Side-chain changes in a minibinder against a B12-binding domain-containing protein

The target was a B12-binding domain-containing protein from Bacillales.

Target sequence: MQQAEILASLLLEGNSVKVWENIQKHPELSRIEVYQNLITPAMQHIGHLWETNQITVADEHLATATCDFVLSKLAYQSEKRQSSQKAMFLCLDGEQHYIGLKMVNSLFEEHGWETKYFGPSLPLEYALKTAKDWKPSVIGLSVTIVYHLPKLKEYAEAFAKLPHKPAVILGGRLAGKYDLLPYCSDRTVILKDLPETKKWLQNYEAGGQQNAIF

Starting binder sequence: SDNELLKKAMKFIEKYGAEELIELFKKNPSELRDLVRDFAEENGVDDEDIVEYILYDFAIATYAHSLV

Modelled complex:
């Protein structure tokens, strides 16, 4: 709690140097632990401050942009193990909440996957074209906004029809809070947080590609 | 419960259309509040819970990017 509030304060200053230095005070933490124990709680605290009118939209945006930069720096490594596995990550058309998805993309990169991270608001037509051409083994989706749930169903059903049969993983604020099965396909795996995502990824790698997941 | 609240919120959104509701929220959020309150009364939902729920969802959709 206090560490998250300290990091949130630095993010709100827009001071990426101090944010980085604060994170580096925890060299014992793995990347997923930095994400789960520092970054996520700090961003959730910032969201709470916005909810309660303690900060403005401008403050919230500056903190998000600062976080985005720091996440890119955390994920950068000069040498990565190469893998034959490919994953693509996108937010639904109109969905702007991408920070959690960026962290998931980073975890796949850490495991040696080749990734395409499209960020926010990728229309289905373009997502399908990439998936058909590039044939990723995994497609990662994020949903945060309730009124995007019909669109989630559309995406999930469309990806389920792809001939190469990718696994579809789903996260985001709503996935951690609600039963989203009605908005998914039989190939969709709902992952409620980063530890669940890492466990799924490790099992996927050990058992090879999964064909159907409820 | 949270899942029942979600189901009722989705019913509201389906009834009025997400695009129309977003435009209403941006133009006059007090009108959206009144519309949600009317819907809650018709459907026997605690009207303050669903009003807060829907207004929050539209506010974060419109303004906030920090949620993870």
């Amino acid at each position: 709690m206090q560490q998250a509030e300290i990091l949130a304060s630095l993010l709100l200053e827009g001071n990426s140097v101090k944010v980085w230095e604060n994170i580096q005070k925890h060299p014992e933490l793995s990347r997923i632990e930095v994400y789960q124990n520092l970054i996520t709680p700090a961003m959730q605290h910032i969201g709470h401050l916005w909810e309660t009118n303690q900060i403005t939209v401008a403050d919230e945006h500056l903190a998000t942009a600062t976080c985005d930069f720091v996440l890119s720096k955390l994920a950068y490594q000069s040498e990565k193990r190469q893998s034959s596995q490919k994953a693509m990550f996108l937010c639904l058309d109109g969905e702007q909440h991408y920070i959690g998805l960026k962290m998931v993309n980073s975890l796949f990169e850490e495991h040696g996957w080749e990734t395409k991270y499209f960020g926010p608001s990728l229309p289905l037509e373009y997502a399908l074209k990439t998936a058909k051409d590039w044939k990723p083994s995994v497609i990662g989706l994020s949903v945060t906004i309730v009124y995007h749930l019909p669109k989630l169903k559309e995406y999930a059903e469309a990806f389920a029809k792809l001939p190469h049969k990718p696994a579809v993983i789903l996260g985001g604020r709503l996935a951690g809070k609600y039963d989203l099965l009605p908005y998914c396909s039989d190939r969709t795996v709902i992952l409620k947080d980063l530890p669940e995502t890492k466990k799924w990824l490790q099992n996927y790698e050990a058992g090879g590609q999964q064909n159907a997941i409820f | 419960s949270d899942n029942e609240l979600l189901k009722k919120a989705m019913k509201f959104i389906e009834k009025y259309g997400a695009e129309e509701l977003i435009e209403l929220f941006k133009k006059n959020p007090s009108e959206l509040r009144d519309l949600v309150r009317d819907f809650a009364e018709e459907n026997g939902v605690d009207d303050e819970d669903i009003v807060e729920y829907i207004l929050y969802d539209f506010a974060i959709a419109t303004y906030a990017h920090s949620l993870v």

All structures and shifts in binding described here were computed by a model, not measured.

1. Tyr53Phe raised predicted affinity and gave the new working design. This ring, in the binder's fourth helix, still lay against the target's Val146 and Tyr178 but gave up its hydrogen bond to Tyr178, while binder Ile60 reached target Arg173. Nonpolar packing apparently mattered more here than the hydroxyl.

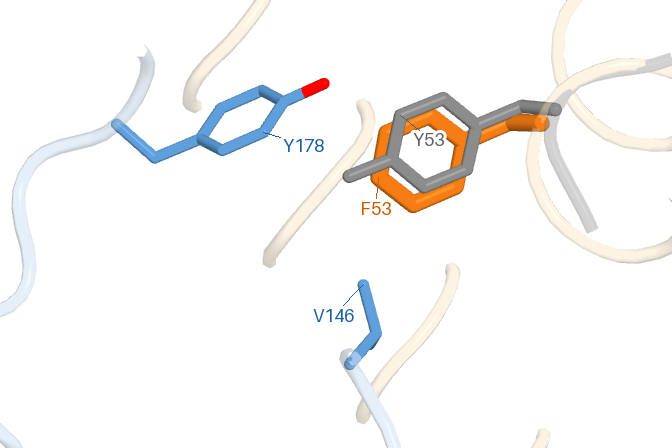
Tyr53Phe beside target Val146 and Tyr178, with the old side chain gray, the new one orange and target residues blue. These views use one predicted model apiece and draw its polar contacts as dashes; only those that persist from model to model count as bonds in the text.

2. With Asp2Glu/Asn3Asp/Tyr56Thr, the modelled interface deteriorated. The two first-helix positions kept their contacts with target Tyr178 and Asp179, but threonine lost the packing and hydrogen bond that Tyr56 had made with target Glu51. Its shorter reach was a plausible cause, though not an isolated one.

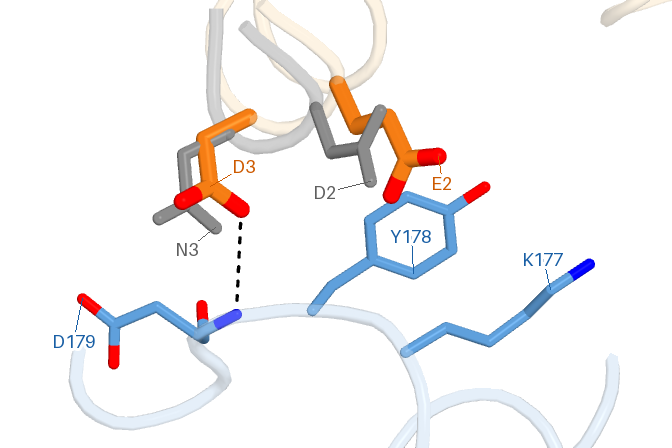
Asp2Glu and Asn3Asp near target Lys177, Tyr178 and Asp179.

3. Ala61Leu made predicted affinity fall sharply. The fourth-helix alanine had rested on target Ile145 and Tyr147, whereas leucine kept only Ile145. Nearby binder residues lost contacts with the target's Trp50, His61 and His97, suggesting that the larger, branched side chain disturbed the seating of the helix.

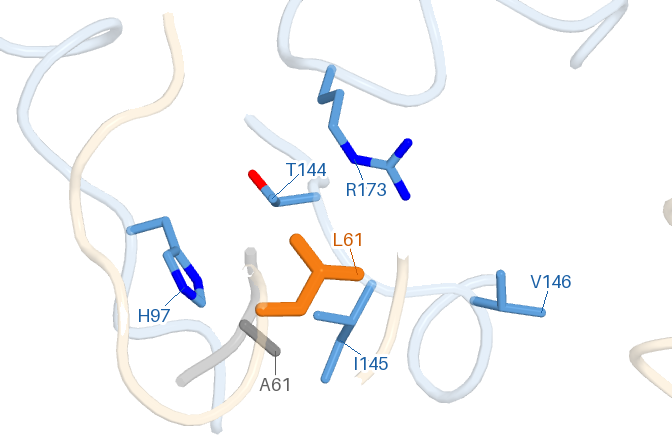
Ala61Leu, with the old binder laid onto the new pose, near target His97, Thr144, Ile145, Val146 and Arg173.

4. The Phe58Ile/Ile60Glu mutant was far less likely to bind, by the model, and could not be placed reliably on the target. In the fourth helix, Phe58 had touched target Tyr147, and Ile60 had met Trp50, Ile145 and Arg173. Removing an aromatic ring or pushing a carboxylate into largely nonpolar surroundings could each have been costly.

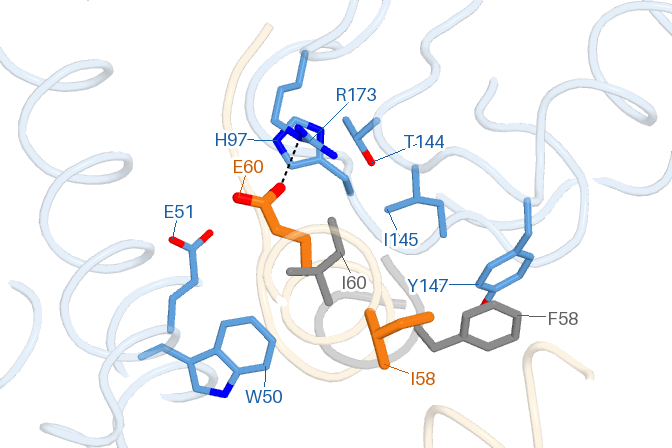
Phe58Ile and Ile60Glu with target residues including Trp50, Ile145, Tyr147 and Arg173.

5. Ile22Leu/Leu67Val improved the modelled interface, and both changes were kept. In the binder's tail, Val67 retained the contacts with target His97 and Thr144 and added Arg173. Second-helix Leu22 only grazed target Tyr147, against which isoleucine had packed. The contacts pointed toward the valine, but neither change was tested alone.

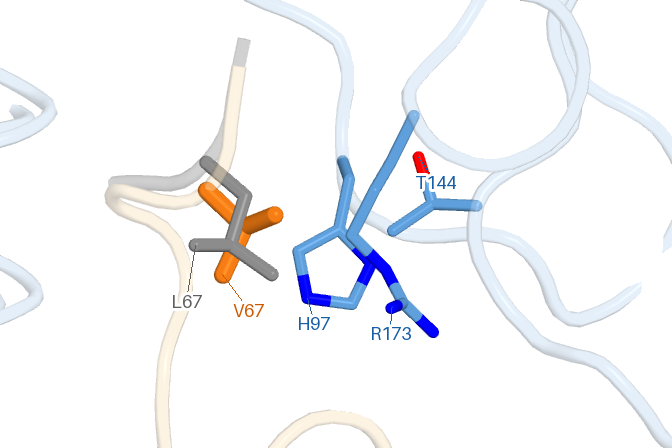
Leu67Val among target His97, Thr144 and Arg173.

6. Predicted affinity fell with Phe53Gly/Tyr56Arg. Glycine abandoned the ring's contacts with target Val146 and Tyr178, and it generally weakens helices. Arg56 formed a salt bridge with target Glu51 but also approached the like charge of target Arg173, which may have offset any benefit.

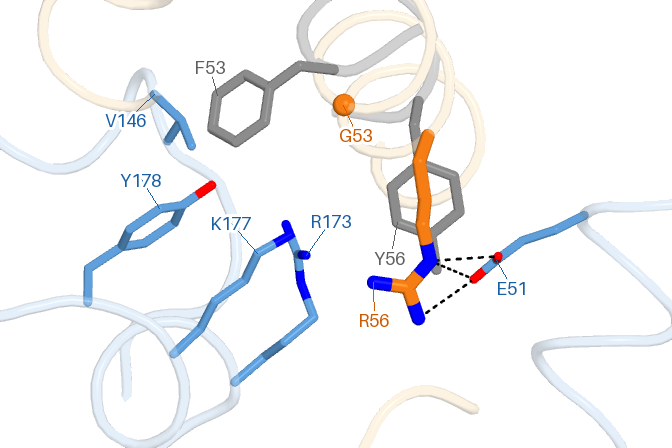
Phe53Gly and Tyr56Arg with target Glu51, Val146, Arg173 and Tyr178.

7. Leu6Met/Ala61Gln left predicted affinity about level and was not adopted. First-helix Met6 held target Leu149 and Tyr178 but lost Val146. Gln61 preserved alanine's contacts and added a hydrogen bond to the backbone of target Gly94. A longer side chain thus seemed tolerable at position 61, perhaps because this one was flexible and had a polar partner.

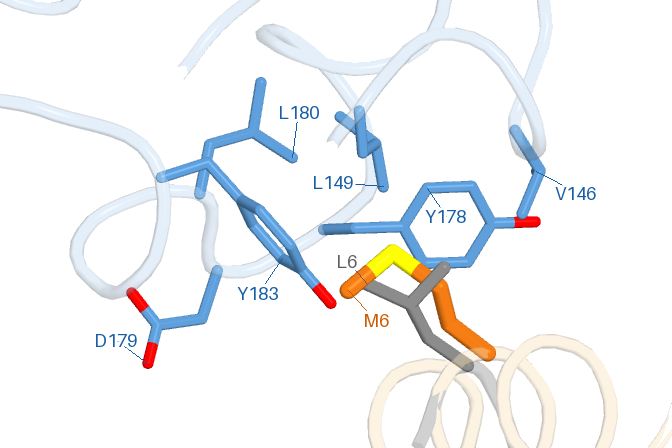
Leu6Met near target Val146, Leu149, Tyr178 and Tyr183.

8. Asn3Ile/Phe53Tyr/Ala61Val caused a large fall in predicted affinity. No trustworthy bound arrangement emerged, so the new contacts were unknown. The mutant replaced an asparagine that had bonded to the backbone of target Asp179, restored the less favored tyrosine, and put a branched residue where alanine had met target Ile145 and Tyr147. Any of these could have contributed.

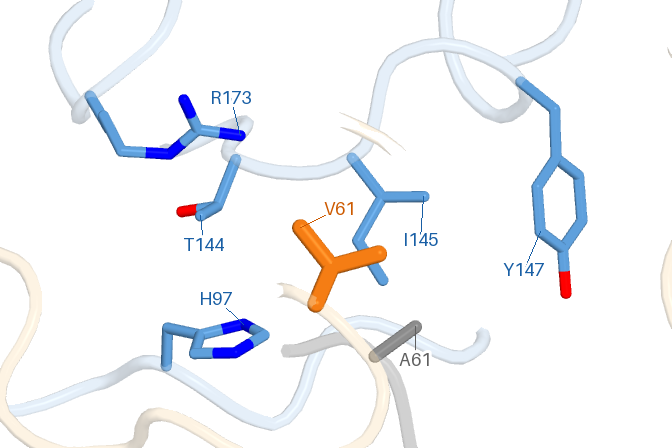
Ala61Val with target His97, Thr144, Ile145, Tyr147 and Arg173.

9. His65Lys made the binder more likely to bind, by the model, and entered the working design. Like histidine, this tail lysine lay against target His61 and Thr64 and bonded through its backbone to target Glu60. Elsewhere, binder Val68 gained target Gln44 and binder Tyr63 lost target Val57. These small shifts did not clearly explain the gain.

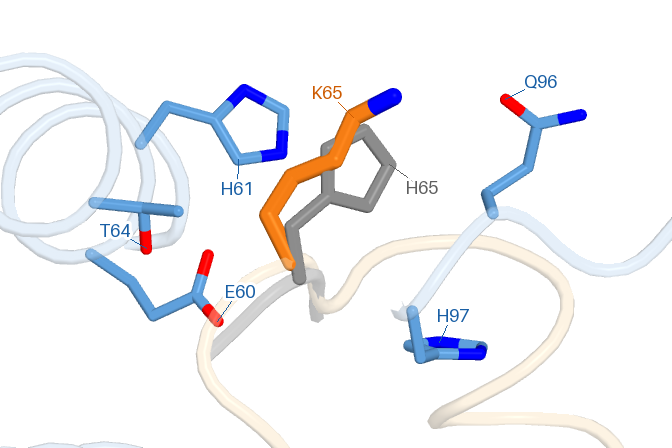
His65Lys beside target Glu60, His61, Thr64, Gln96 and His97.

10. When Ala61Leu was made in this working design, the modelled interface deteriorated severely. Leucine touched both Ile145 and Tyr147 of the target, but binder Ile13 lost Tyr147, and binder Tyr56 lost its hydrogen bond to target Glu51. Accommodating leucine seemed to cost contacts elsewhere.

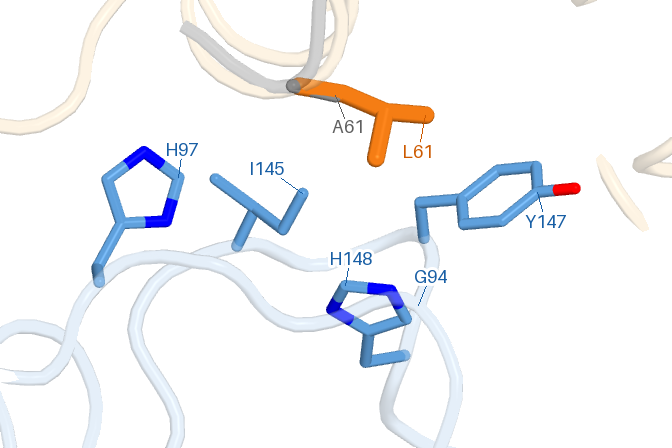
Ala61Leu among target Gly94, His97, Ile145, Tyr147 and His148.

11. Ala59Leu/Ala61Val/Lys65Ser lowered predicted affinity greatly and left the binder's placement uncertain. Fourth-helix Ala59 had only brushed target Trp50, while Lys65 had rested on target His61 and Thr64. The valine shared with mutant 8, a poor helix former, was a reasonable suspect, although it was never tried alone.

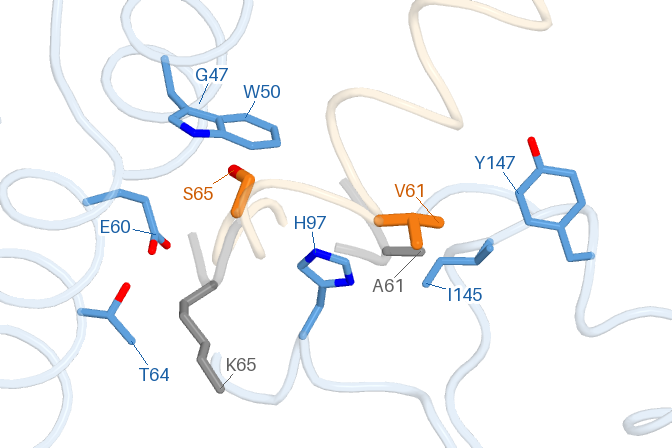
Ala61Val and Lys65Ser with target residues including Glu60, Thr64, Ile145 and Tyr147.

12. Predicted affinity rose with Asp57Glu/Ile60Leu/Ala64Ser, and all three changes were carried forward. Fourth-helix Glu57 kept the salt bridge to target Arg173 and the hydrogen bond to the Val146 backbone, though it lost aspartate's contacts with Ile145 and Tyr147. Leu60 had the same partners as isoleucine. Just past the helix, Ser64 added a hydrogen bond to target Glu60, a possible but unproven source of the gain.

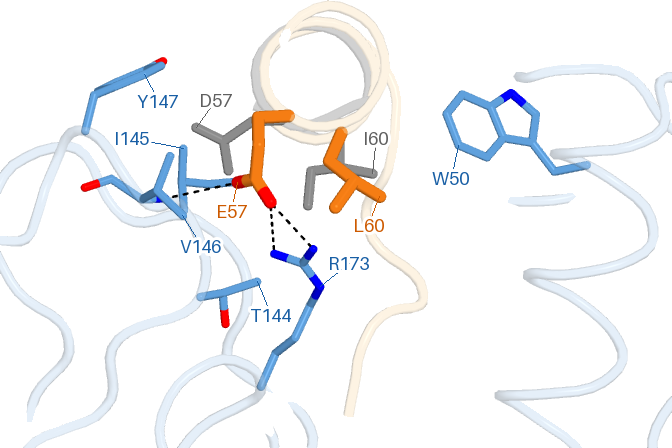
Asp57Glu and Ile60Leu near target Trp50, Ile145, Val146, Tyr147 and Arg173.

13. By the model, Asp2Glu/Asn3Gln/Ala61Leu was much less likely to bind. Glu2 loosened the contact with target Tyr178, Gln3 kept the bond to the backbone of target Asp179, and Leu61 retained alanine's partners. The contacts hardly accounted for so large a loss, but it matched the effect of Ala61Leu alone.

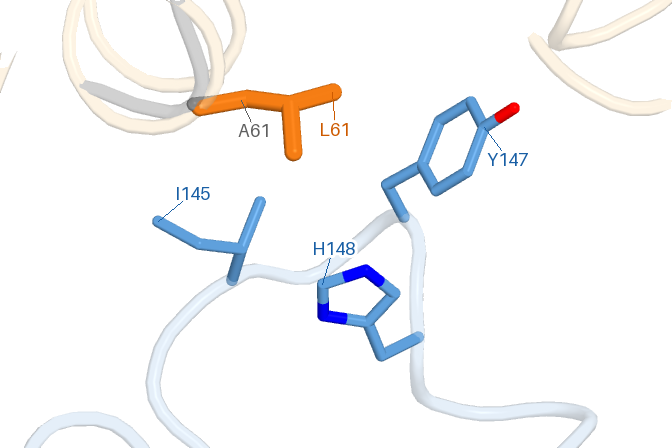
Ala61Leu beside target Ile145, Tyr147 and His148.

14. Tyr16Phe made no appreciable difference to predicted affinity and was not retained. Neither ring had a lasting contact with the target from this first-helix position, so the hydroxyl presumably had no part in recognition.

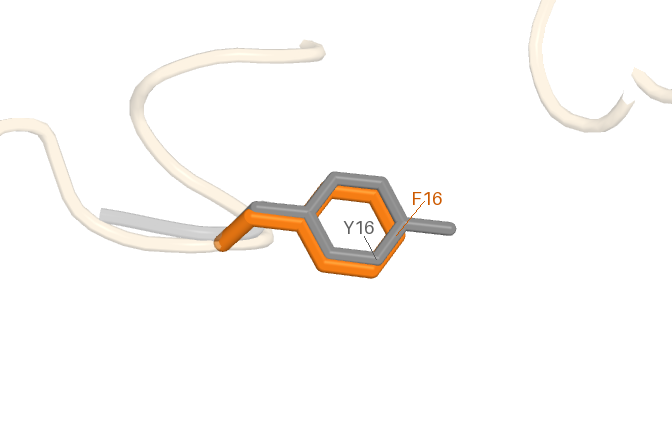
Tyr16Phe, with no target residue near enough to be drawn.

15. With Ile13Tyr/Glu19Lys/Arg33Glu, predicted affinity held about steady, and the working design stood. First-helix Tyr13 added target Val146 to the existing Tyr147 contact without evident net benefit. The charge reversals, in the second and third helices, involved residues with no persistent target partner before or after.

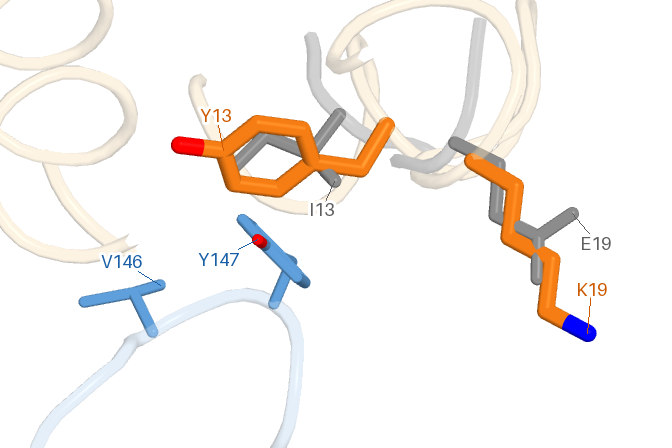
Ile13Tyr and Glu19Lys with target Val146 and Tyr147.

16. The modelled interface deteriorated with Leu22Gly/Ala59Gly/Tyr63Phe. At the end of the fourth helix, Phe63 kept tyrosine's contacts with target Trp50, Val57 and His61. Gly59 still skimmed Trp50, and Gly22 lost only a marginal touch on target Tyr147. With contacts so similar, the cost may have come from placing two glycines in helices.

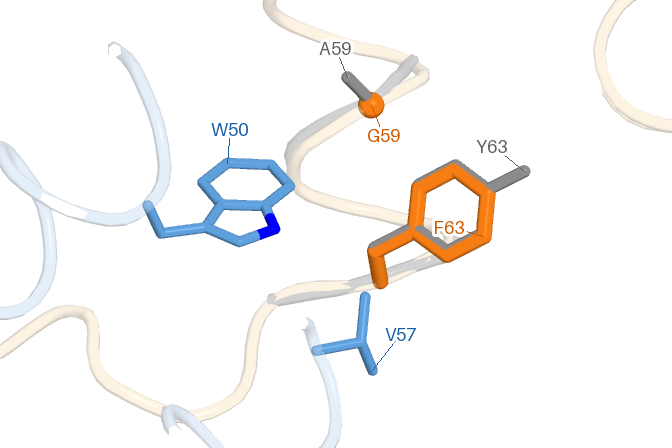
Ala59Gly and Tyr63Phe near target Trp50 and Val57.

17. Ala61Leu, made alone in the current working design, sent predicted affinity steeply down. Leucine still met target Ile145 and Tyr147, and no contact was lost. The contacts therefore left the penalty unexplained, and showed that keeping the same neighbors did not ensure an equally good fit.

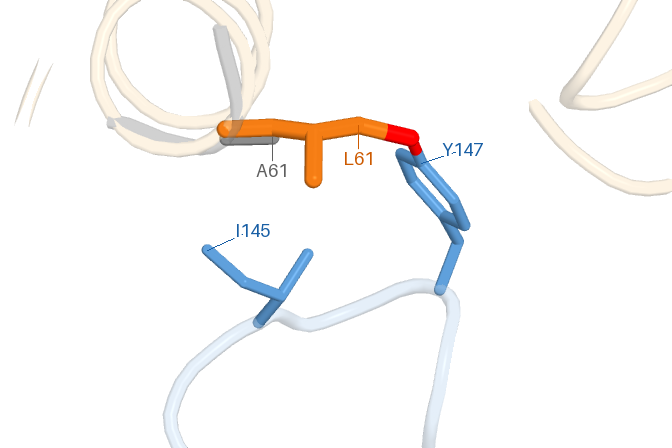
Ala61Leu against target Ile145 and Tyr147.

18. Asn3Gln/Ala61Leu was far less likely to bind, according to the model. Gln3 maintained the hydrogen bond to the backbone of target Asp179, while Leu61 lost target Tyr147. Given its behavior as a single change, leucine was the probable cause.

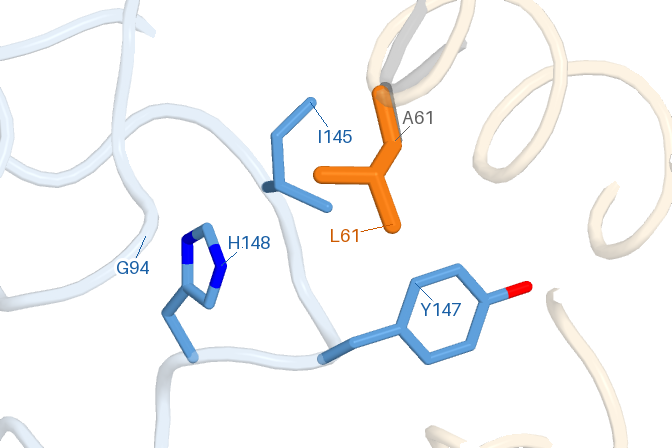
Ala61Leu near target Gly94, Ile145, Tyr147 and His148.

The best design was mutant 12, which carried Ile22Leu/Tyr53Phe/Asp57Glu/Ile60Leu/Ala64Ser/His65Lys/Leu67Val relative to the start. Its predicted affinity was far higher than that of the starting binder, and its interface was modelled with confidence.

Final binder sequence: SDNELLKKAMKFIEKYGAEELLELFKKNPSELRDLVRDFAEENGVDDEDIVEFILYEFALATYSKSVV

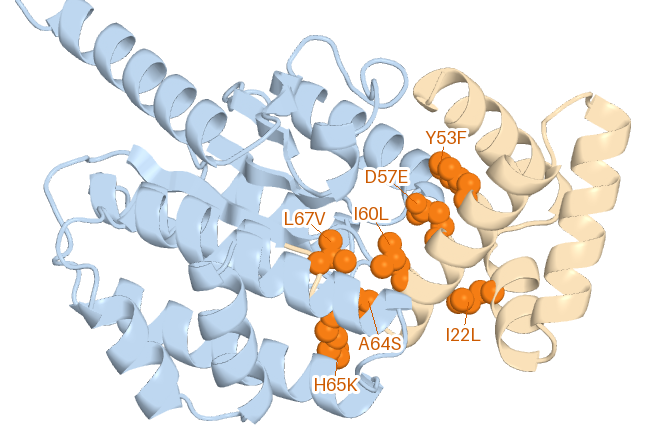
The whole final complex, with the target pale blue, the binder pale orange and side chains that differ from the start as orange spheres.

The predictions favored nonpolar cover for the target's Val146, Tyr147, Leu149 and Tyr178, supplied by binder Leu6, Met10, Ile13, Phe53 and Phe58, with phenylalanine preferred to tyrosine at 53. Along the fourth helix, the favored design had tyrosine at 56 to reach target Glu51, an acid at 57 to pair with target Arg173, and an aliphatic residue at 60 and an aromatic one at 63 against target Trp50. In the tail, it had serine at 64 and 66 and lysine at 65 around target Glu60, and valine at 67 beside target His97. Several of these choices arrived together or were never varied, so their separate worth remained uncertain.

The clearest predicted preference was for alanine over leucine at binder position 61, facing target Ile145 and Tyr147. Every mutant with leucine or valine there fared far worse, although glutamine was tolerated in one pairing. On weaker evidence from combined changes, the predictions also disfavored glycine in the helices, a negative charge at 60, and removal of the aromatic rings at 53, 56 and 58.